Nanobody substitutions against a DUF2007 domain-containing protein

The target is a DUF2007 domain-containing protein from the Chryseobacterium group.

Target sequence: MELITLRIFNTEIEAEMLKIFLETNGVEAFVFGNILANTYNLFNTTSGGVQLKVSENDFEKANELMTEFYNKDNQ

Starting nanobody, numbered sequentially rather than by an antibody scheme: QLQLVESGGGLVQAGGSMRLSCAASGSGSNVMDGWHRQAPGKQRELVAAIIRDRTAYDDSVKGRFTISRDNTKNTVYLQMNSLKVEDTAVYYCARLVREGGIQYYWGQGTQVTVSS

Structures and outcomes alike are computed: a prediction, not an assay, decides how each variant fares.

Under the Ile102Leu variant of the binder, interaction with the target is predicted to be favoured. The starting design has no reliable placement, whereas the variant settles with Leu102, in CDR3, against target Phe21 and Glu68. Leucine branches farther from the backbone than isoleucine and may fit better beside the aromatic ring, though there are no earlier contacts to compare. This becomes the running best.

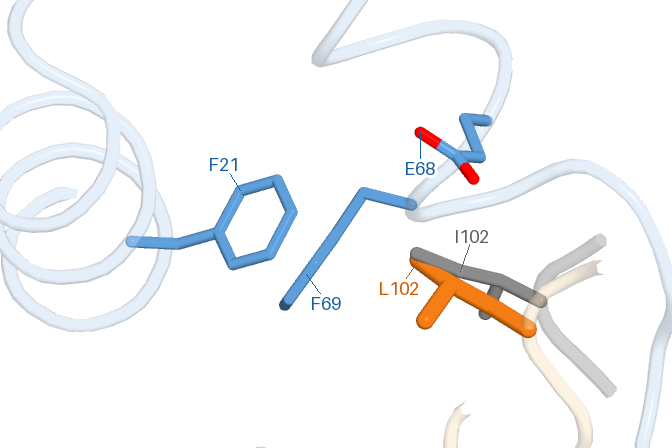
Ile102Leu, with the old side chain in gray, the new one in orange, and target Phe21, Glu68 and Phe69 in blue. Throughout, dashed lines are the polar contacts of just the one model drawn; the text follows the consensus of the predictions, so the two can differ.

If Leu96Phe is tested, it is expected to come out far behind the running best. Leu96 in CDR3 rests against target Phe69, and with phenylalanine there the binder has no dependable pose. Both side chains are hydrophobic, so the larger, rigid ring is the likely problem. Leu96 stays.

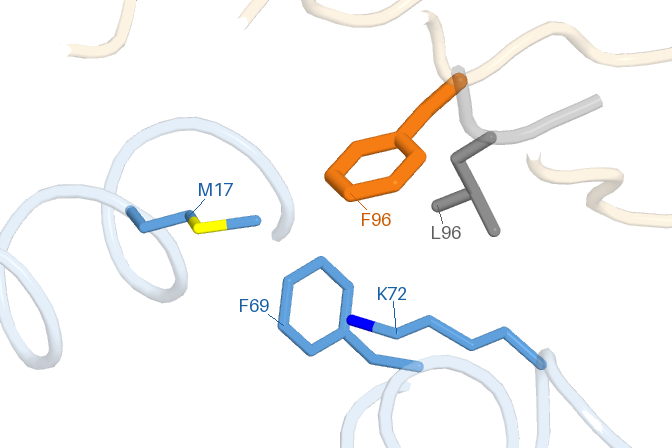
Leu96Phe, with target Met17, Phe69 and Lys72.

For the Arg98Met+Gly101Asn+Tyr104Arg variant, the predicted affinity declines. In the running best, these CDR3 residues supply a salt bridge from Arg98 to target Glu68, a light touch from Gly101 on the same glutamate, and packing of Tyr104 against target Asn74. The variant cannot be placed with confidence and is dropped. Losing the charge pair is a plausible cost, but the three effects cannot be separated.

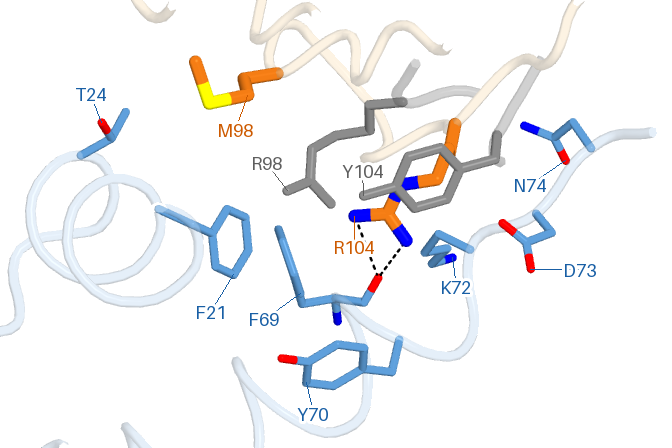
Tyr104Arg and Arg98Met, with target residues including Phe21, Phe69 and Asn74.

Ile51Trp+Asp58Met is a large loss for modelled binding. In CDR2, Ile51 lies against target Ile20 and Phe21, and Asp58 against target Ile13, all along one helix. No convincing complex remains after the substitutions. Tryptophan may be too bulky for that helix face, although the replacement of aspartate could also matter. Neither is kept.

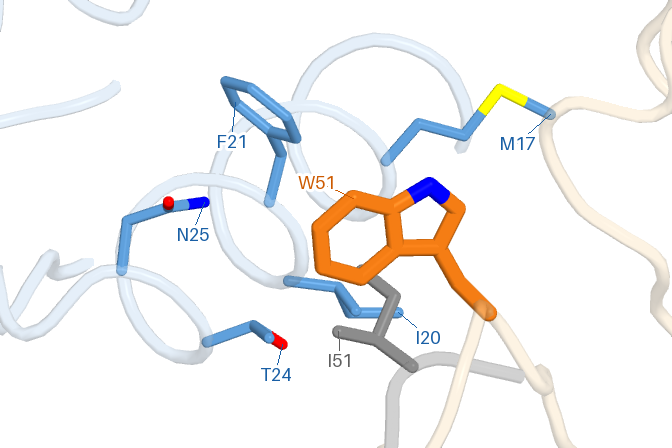
Ile51Trp, with target Met17, Ile20, Phe21, Thr24 and Asn25.

Predicted binding to the target after Ala56Tyr: sharply reduced. Ala56 in CDR2 only grazes target Ile13, Glu16 and Ile20, and tyrosine leaves the binder's position unresolved. Whatever room surrounds the alanine, it apparently does not suit a long, rigid aromatic side chain. The running best is unchanged.

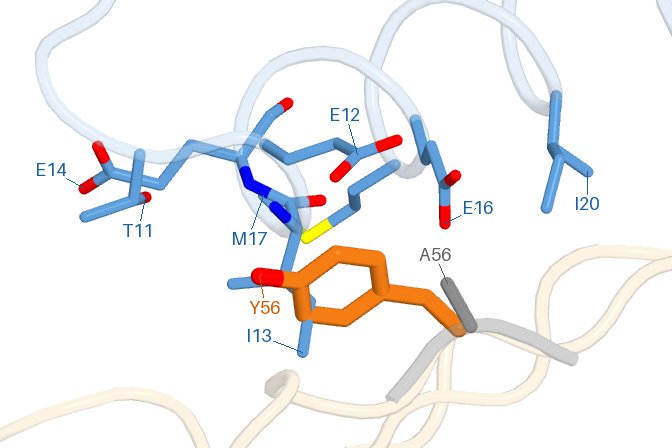
Ala56Tyr laid onto the earlier design's pose, with target residues including Ile13, Glu16, Met17 and Ile20.

Under the Ile51Asn+Arg98Gly+Leu102Lys variant, interaction is predicted to be strongly disfavoured. Binder Ile51 and Leu102 both meet target Phe21, and they become polar and charged respectively, while glycine removes the side chain that pairs with target Glu68. Any of these could explain why no reliable pose survives. The variant is set aside.

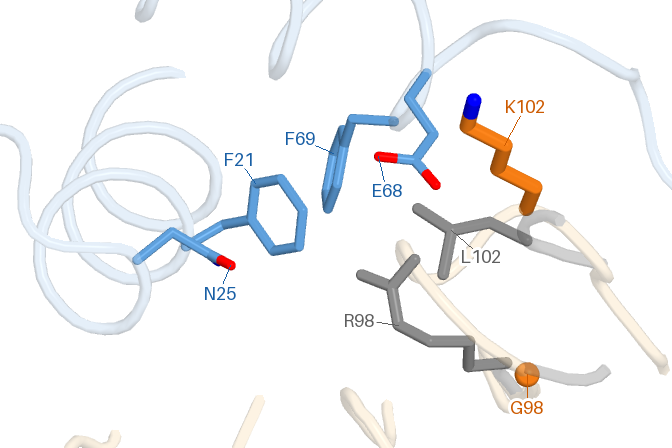
Leu102Lys and Arg98Gly laid onto the earlier design's pose, with target Phe21, Asn25, Glu68 and Phe69.

Ala49Val+Arg98Met+Tyr104Phe is expected to finish far behind the running best. Ala49 in CDR2 sits against target Met17, where a branched valine may crowd it. In CDR3, methionine cannot keep the salt bridge to target Glu68, and the ring beside target Asn74 loses its hydroxyl. The resulting complex is too uncertain to show which matters most, and none is carried forward.

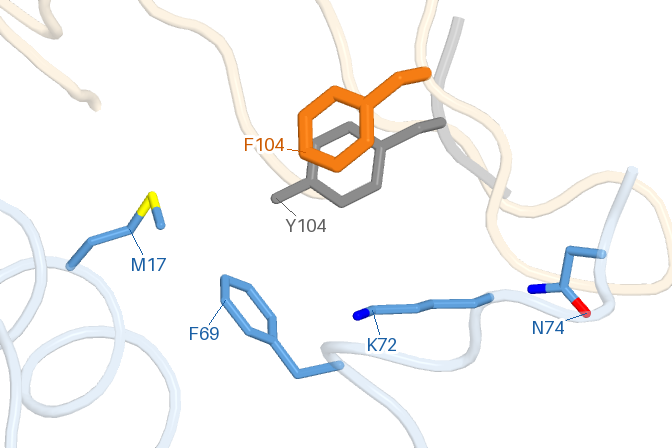
Tyr104Phe, with target Met17, Phe69, Lys72 and Asn74.

For the Arg54Gly+Arg98His+Tyr104Ser variant, computed affinity declines steeply. Arg54 in CDR2 leans on target Ile20 and pairs with target Glu23, despite the like charge of target Lys19 nearby. The variant gives up this arginine, the one paired with target Glu68, and the ring against target Asn74, and it finds no settled position. Removing both salt bridges is probably costly, though neither is tested alone. The running best stands.

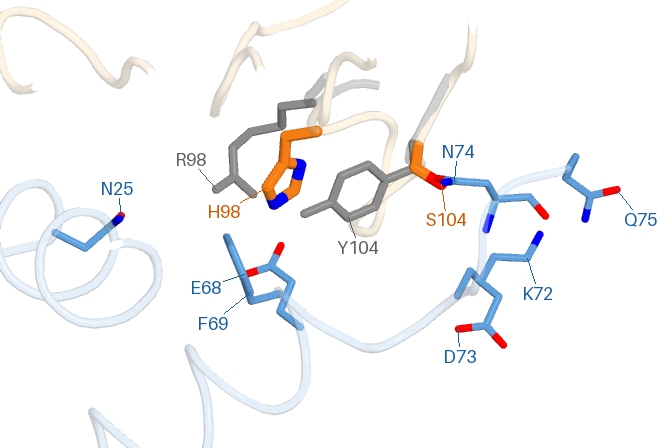
Tyr104Ser and Arg98His laid onto the earlier design's pose, with target residues including Glu68, Phe69 and Asn74.

Val31Tyr is a large predicted loss for binding. Val31 in CDR1 contacts target Phe21, and tyrosine leaves no trustworthy pose. Aromatic rings can stack, but this position seems to have room only for something more compact. Tyrosine is not kept.

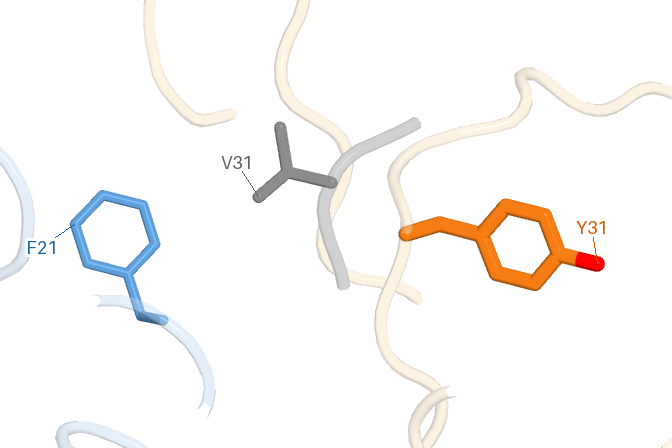
Val31Tyr, with target Phe21.

Modelled binding after Ala56Leu+Leu96Pro+Tyr104Trp: greatly reduced. Beforehand, binder Ala56 brushes the target helix, Leu96 meets target Phe69 and Tyr104 meets target Asn74; afterwards no contacts can be assigned reliably. Proline restricts the backbone and lacks an amide hydrogen, so it could distort CDR3, but this variant alone cannot single it out. The combination is discarded.

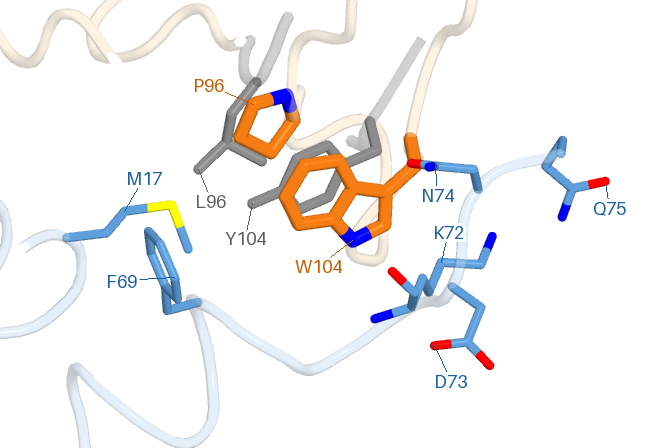
Tyr104Trp and Leu96Pro laid onto the earlier design's pose, with target residues including Met17, Phe69 and Asn74.

Under Ala56Leu alone, the predicted interaction is essentially unaffected. Leucine turns alanine's faint contacts into packing against target Ile13, Glu16 and Ile20, and also reaches target Met17, which binder Ala49 no longer contacts. That trade may explain the even result. A flexible aliphatic side chain seems to fit where tyrosine does not, but the running best keeps alanine.

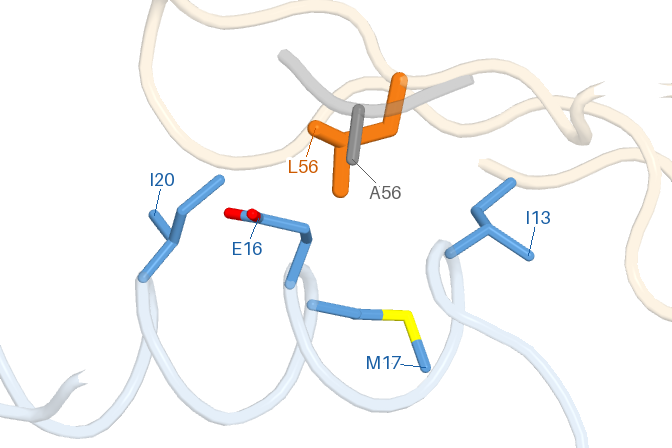
Ala56Leu, with target Ile13, Glu16, Met17 and Ile20.

If Ala56Leu+Tyr104Trp is tested, it is predicted to come out ahead of the running best. Leu56 packs along the helix as before. Trp104 exchanges tyrosine's contact with target Asn74 for packing against target Phe69 and a hydrogen bond to that residue's backbone. Binder Ala49 loses target Met17, and binder Ile51 loses target Phe21.

Since Ala56Leu alone is neutral, the gain points to tryptophan, at least alongside Leu56; its indole offers both a broad nonpolar face and a hydrogen bond donor. The same pair fares far worse with Leu96Pro added, which now implicates the proline. Both substitutions join the running best.

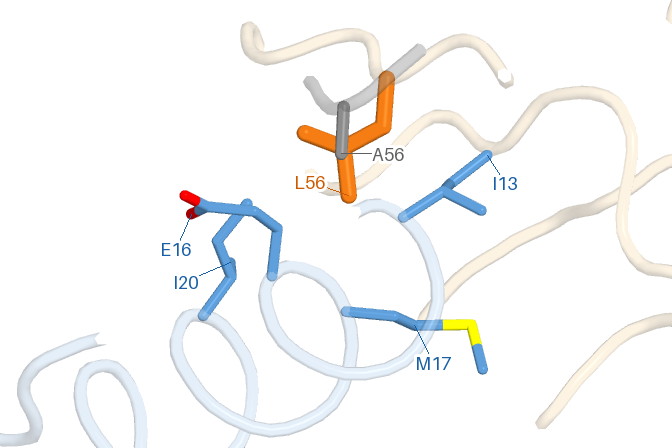
Ala56Leu within the paired variant, with target Ile13, Glu16, Met17 and Ile20.

For the Val31Ile+Arg52Ala+Leu96Val variant, predicted affinity improves. Ile31 keeps the contact with target Phe21. In CDR2, Arg52 had rested on target Thr24, whereas Ala52 only skims target Ile20 and Thr24, and Val96 touches target Phe69 more lightly than leucine did. Elsewhere, binder Ile51 regains target Phe21, and binder Leu102 picks up target Phe69 as binder Met32 loses it. The two smaller side chains may let their neighbours settle against the target's rings, but no single substitution can take the credit. All three are carried forward.

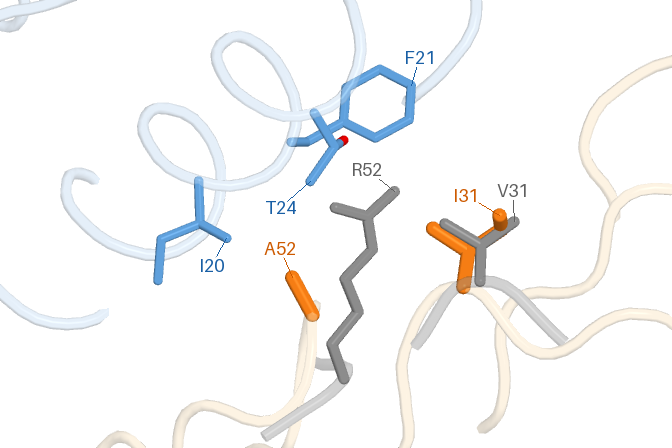
Val31Ile and Arg52Ala, with target Ile20, Phe21 and Thr24.

Gln103Arg is binding-neutral in the prediction. Gln103 in CDR3 has no consistent partner, while the longer arginine reaches target Asn74 and Gln75. These residues end the target chain and may be too mobile for the contact to add much. Glutamine stays.

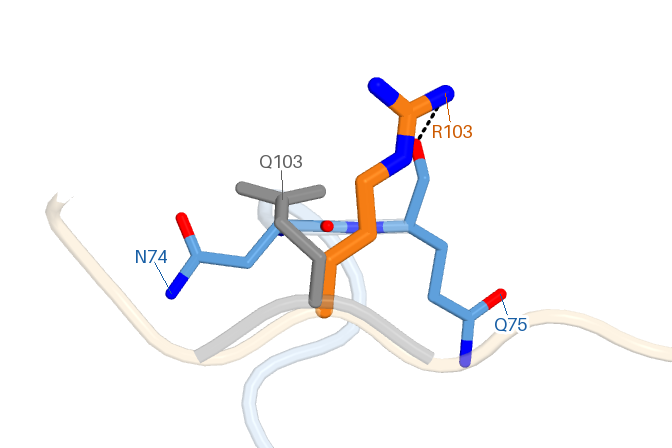
Gln103Arg, with target Asn74 and Gln75.

Computed binding after Arg54Ser+Val96Leu: reduced. Serine loses the salt bridge to target Glu23 and scarcely reaches target Ile20. Leucine restores fuller packing against target Phe69, and binder Gln103 gains a contact with target Asn74, yet these do not compensate. The missing charge pair is a likely cause, although the return to leucine may contribute. Neither is adopted.

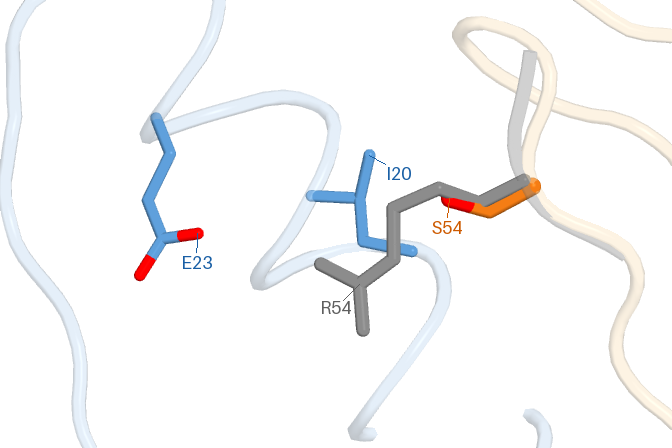
Arg54Ser, with target Ile20 and Glu23.

Under the Arg54Trp+Gln103Leu variant, interaction is expected to be strongly disfavoured. Trp54 still lies against target Ile20 but cannot form the salt bridge to target Glu23, and Leu103 makes only glancing contact with target Asn74. This suggests that packing alone does not replace the charge at binder position 54. The contacts do not explain why the drop is so large, and Leu103 may share the blame. The running best is retained.

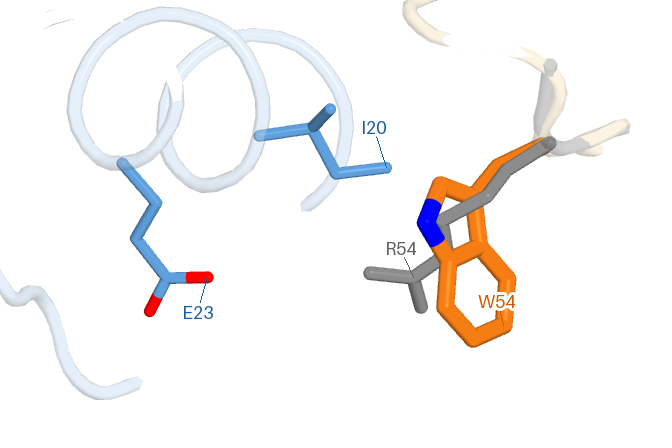
Arg54Trp, with target Ile20 and Glu23.

If Gly101Arg is tested, it is predicted to come out about level with the running best. Gly101 in CDR3 just brushes target Glu68. Arginine extends to target Asn71, Asp73 and Asn74 as well, but every contact is faint and neither acidic residue forms a salt bridge with it. Merely bringing opposite charges near each other seems insufficient, and glycine stays.

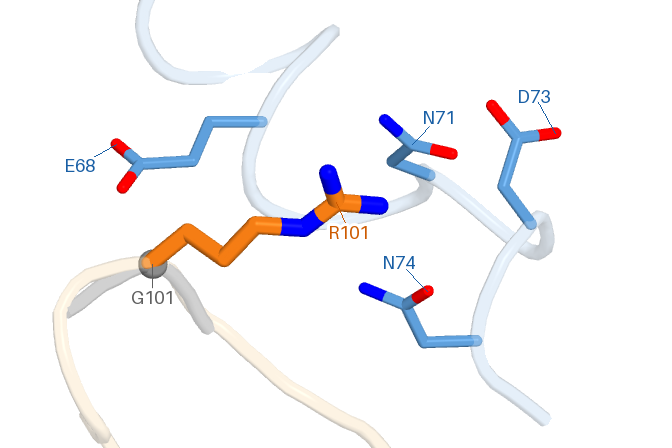
Gly101Arg, with target Glu68, Asn71, Asp73 and Asn74.

The overall best design is Val31Ile+Arg52Ala+Ala56Leu+Leu96Val+Ile102Leu+Tyr104Trp. It is predicted to bind far better than the starting nanobody, and its interface is modelled with confidence.

Final sequence: QLQLVESGGGLVQAGGSMRLSCAASGSGSNIMDGWHRQAPGKQRELVAAIIADRTLYDDSVKGRFTISRDNTKNTVYLQMNSLKVEDTAVYYCARVVREGGLQWYWGQGTQVTVSS

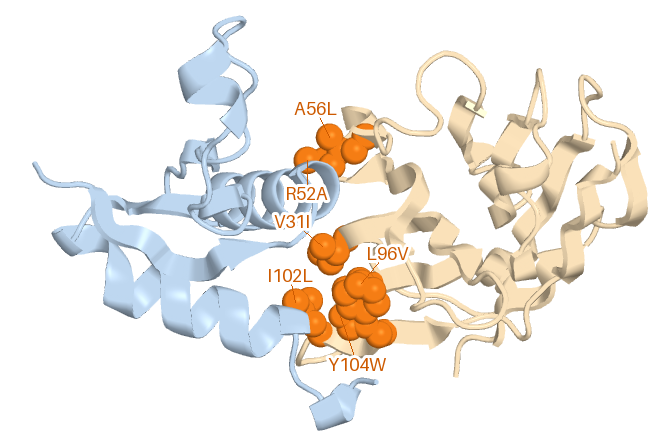
The whole final complex, with the target in pale blue, the binder in pale orange, and side chains that differ from the start as orange spheres.

The predictions favour a binder that covers the target's hydrophobic helix face, formed by Ile13, Met17, Ile20 and Phe21, together with target Phe69. Aliphatic side chains do most of this work. Binder Ile31, Ile51 and Leu102 gather around target Phe21, while binder Met32, Leu56 and framework Leu46 meet target Met17, and binder Asp58 rests on target Ile13. Tryptophan is preferred at binder position 104, where it both packs against target Phe69 and hydrogen bonds to its backbone. Small residues at binder positions 52 and 96 are compatible with this arrangement, though their benefit appears only in combination with Ile31.

The predictions also favour keeping binder Arg54 and Arg98, paired with target Glu23 and Glu68 respectively. Every variant that removes either falls behind, although each carries other substitutions too. Extra arginines at binder positions 101 and 103 bring no clear predicted gain. The substitutions most clearly to avoid are tyrosine at 31 or 56 and phenylalanine or proline at 96; combined variants also caution against bulky or polar replacements at 51 and a charge at 102.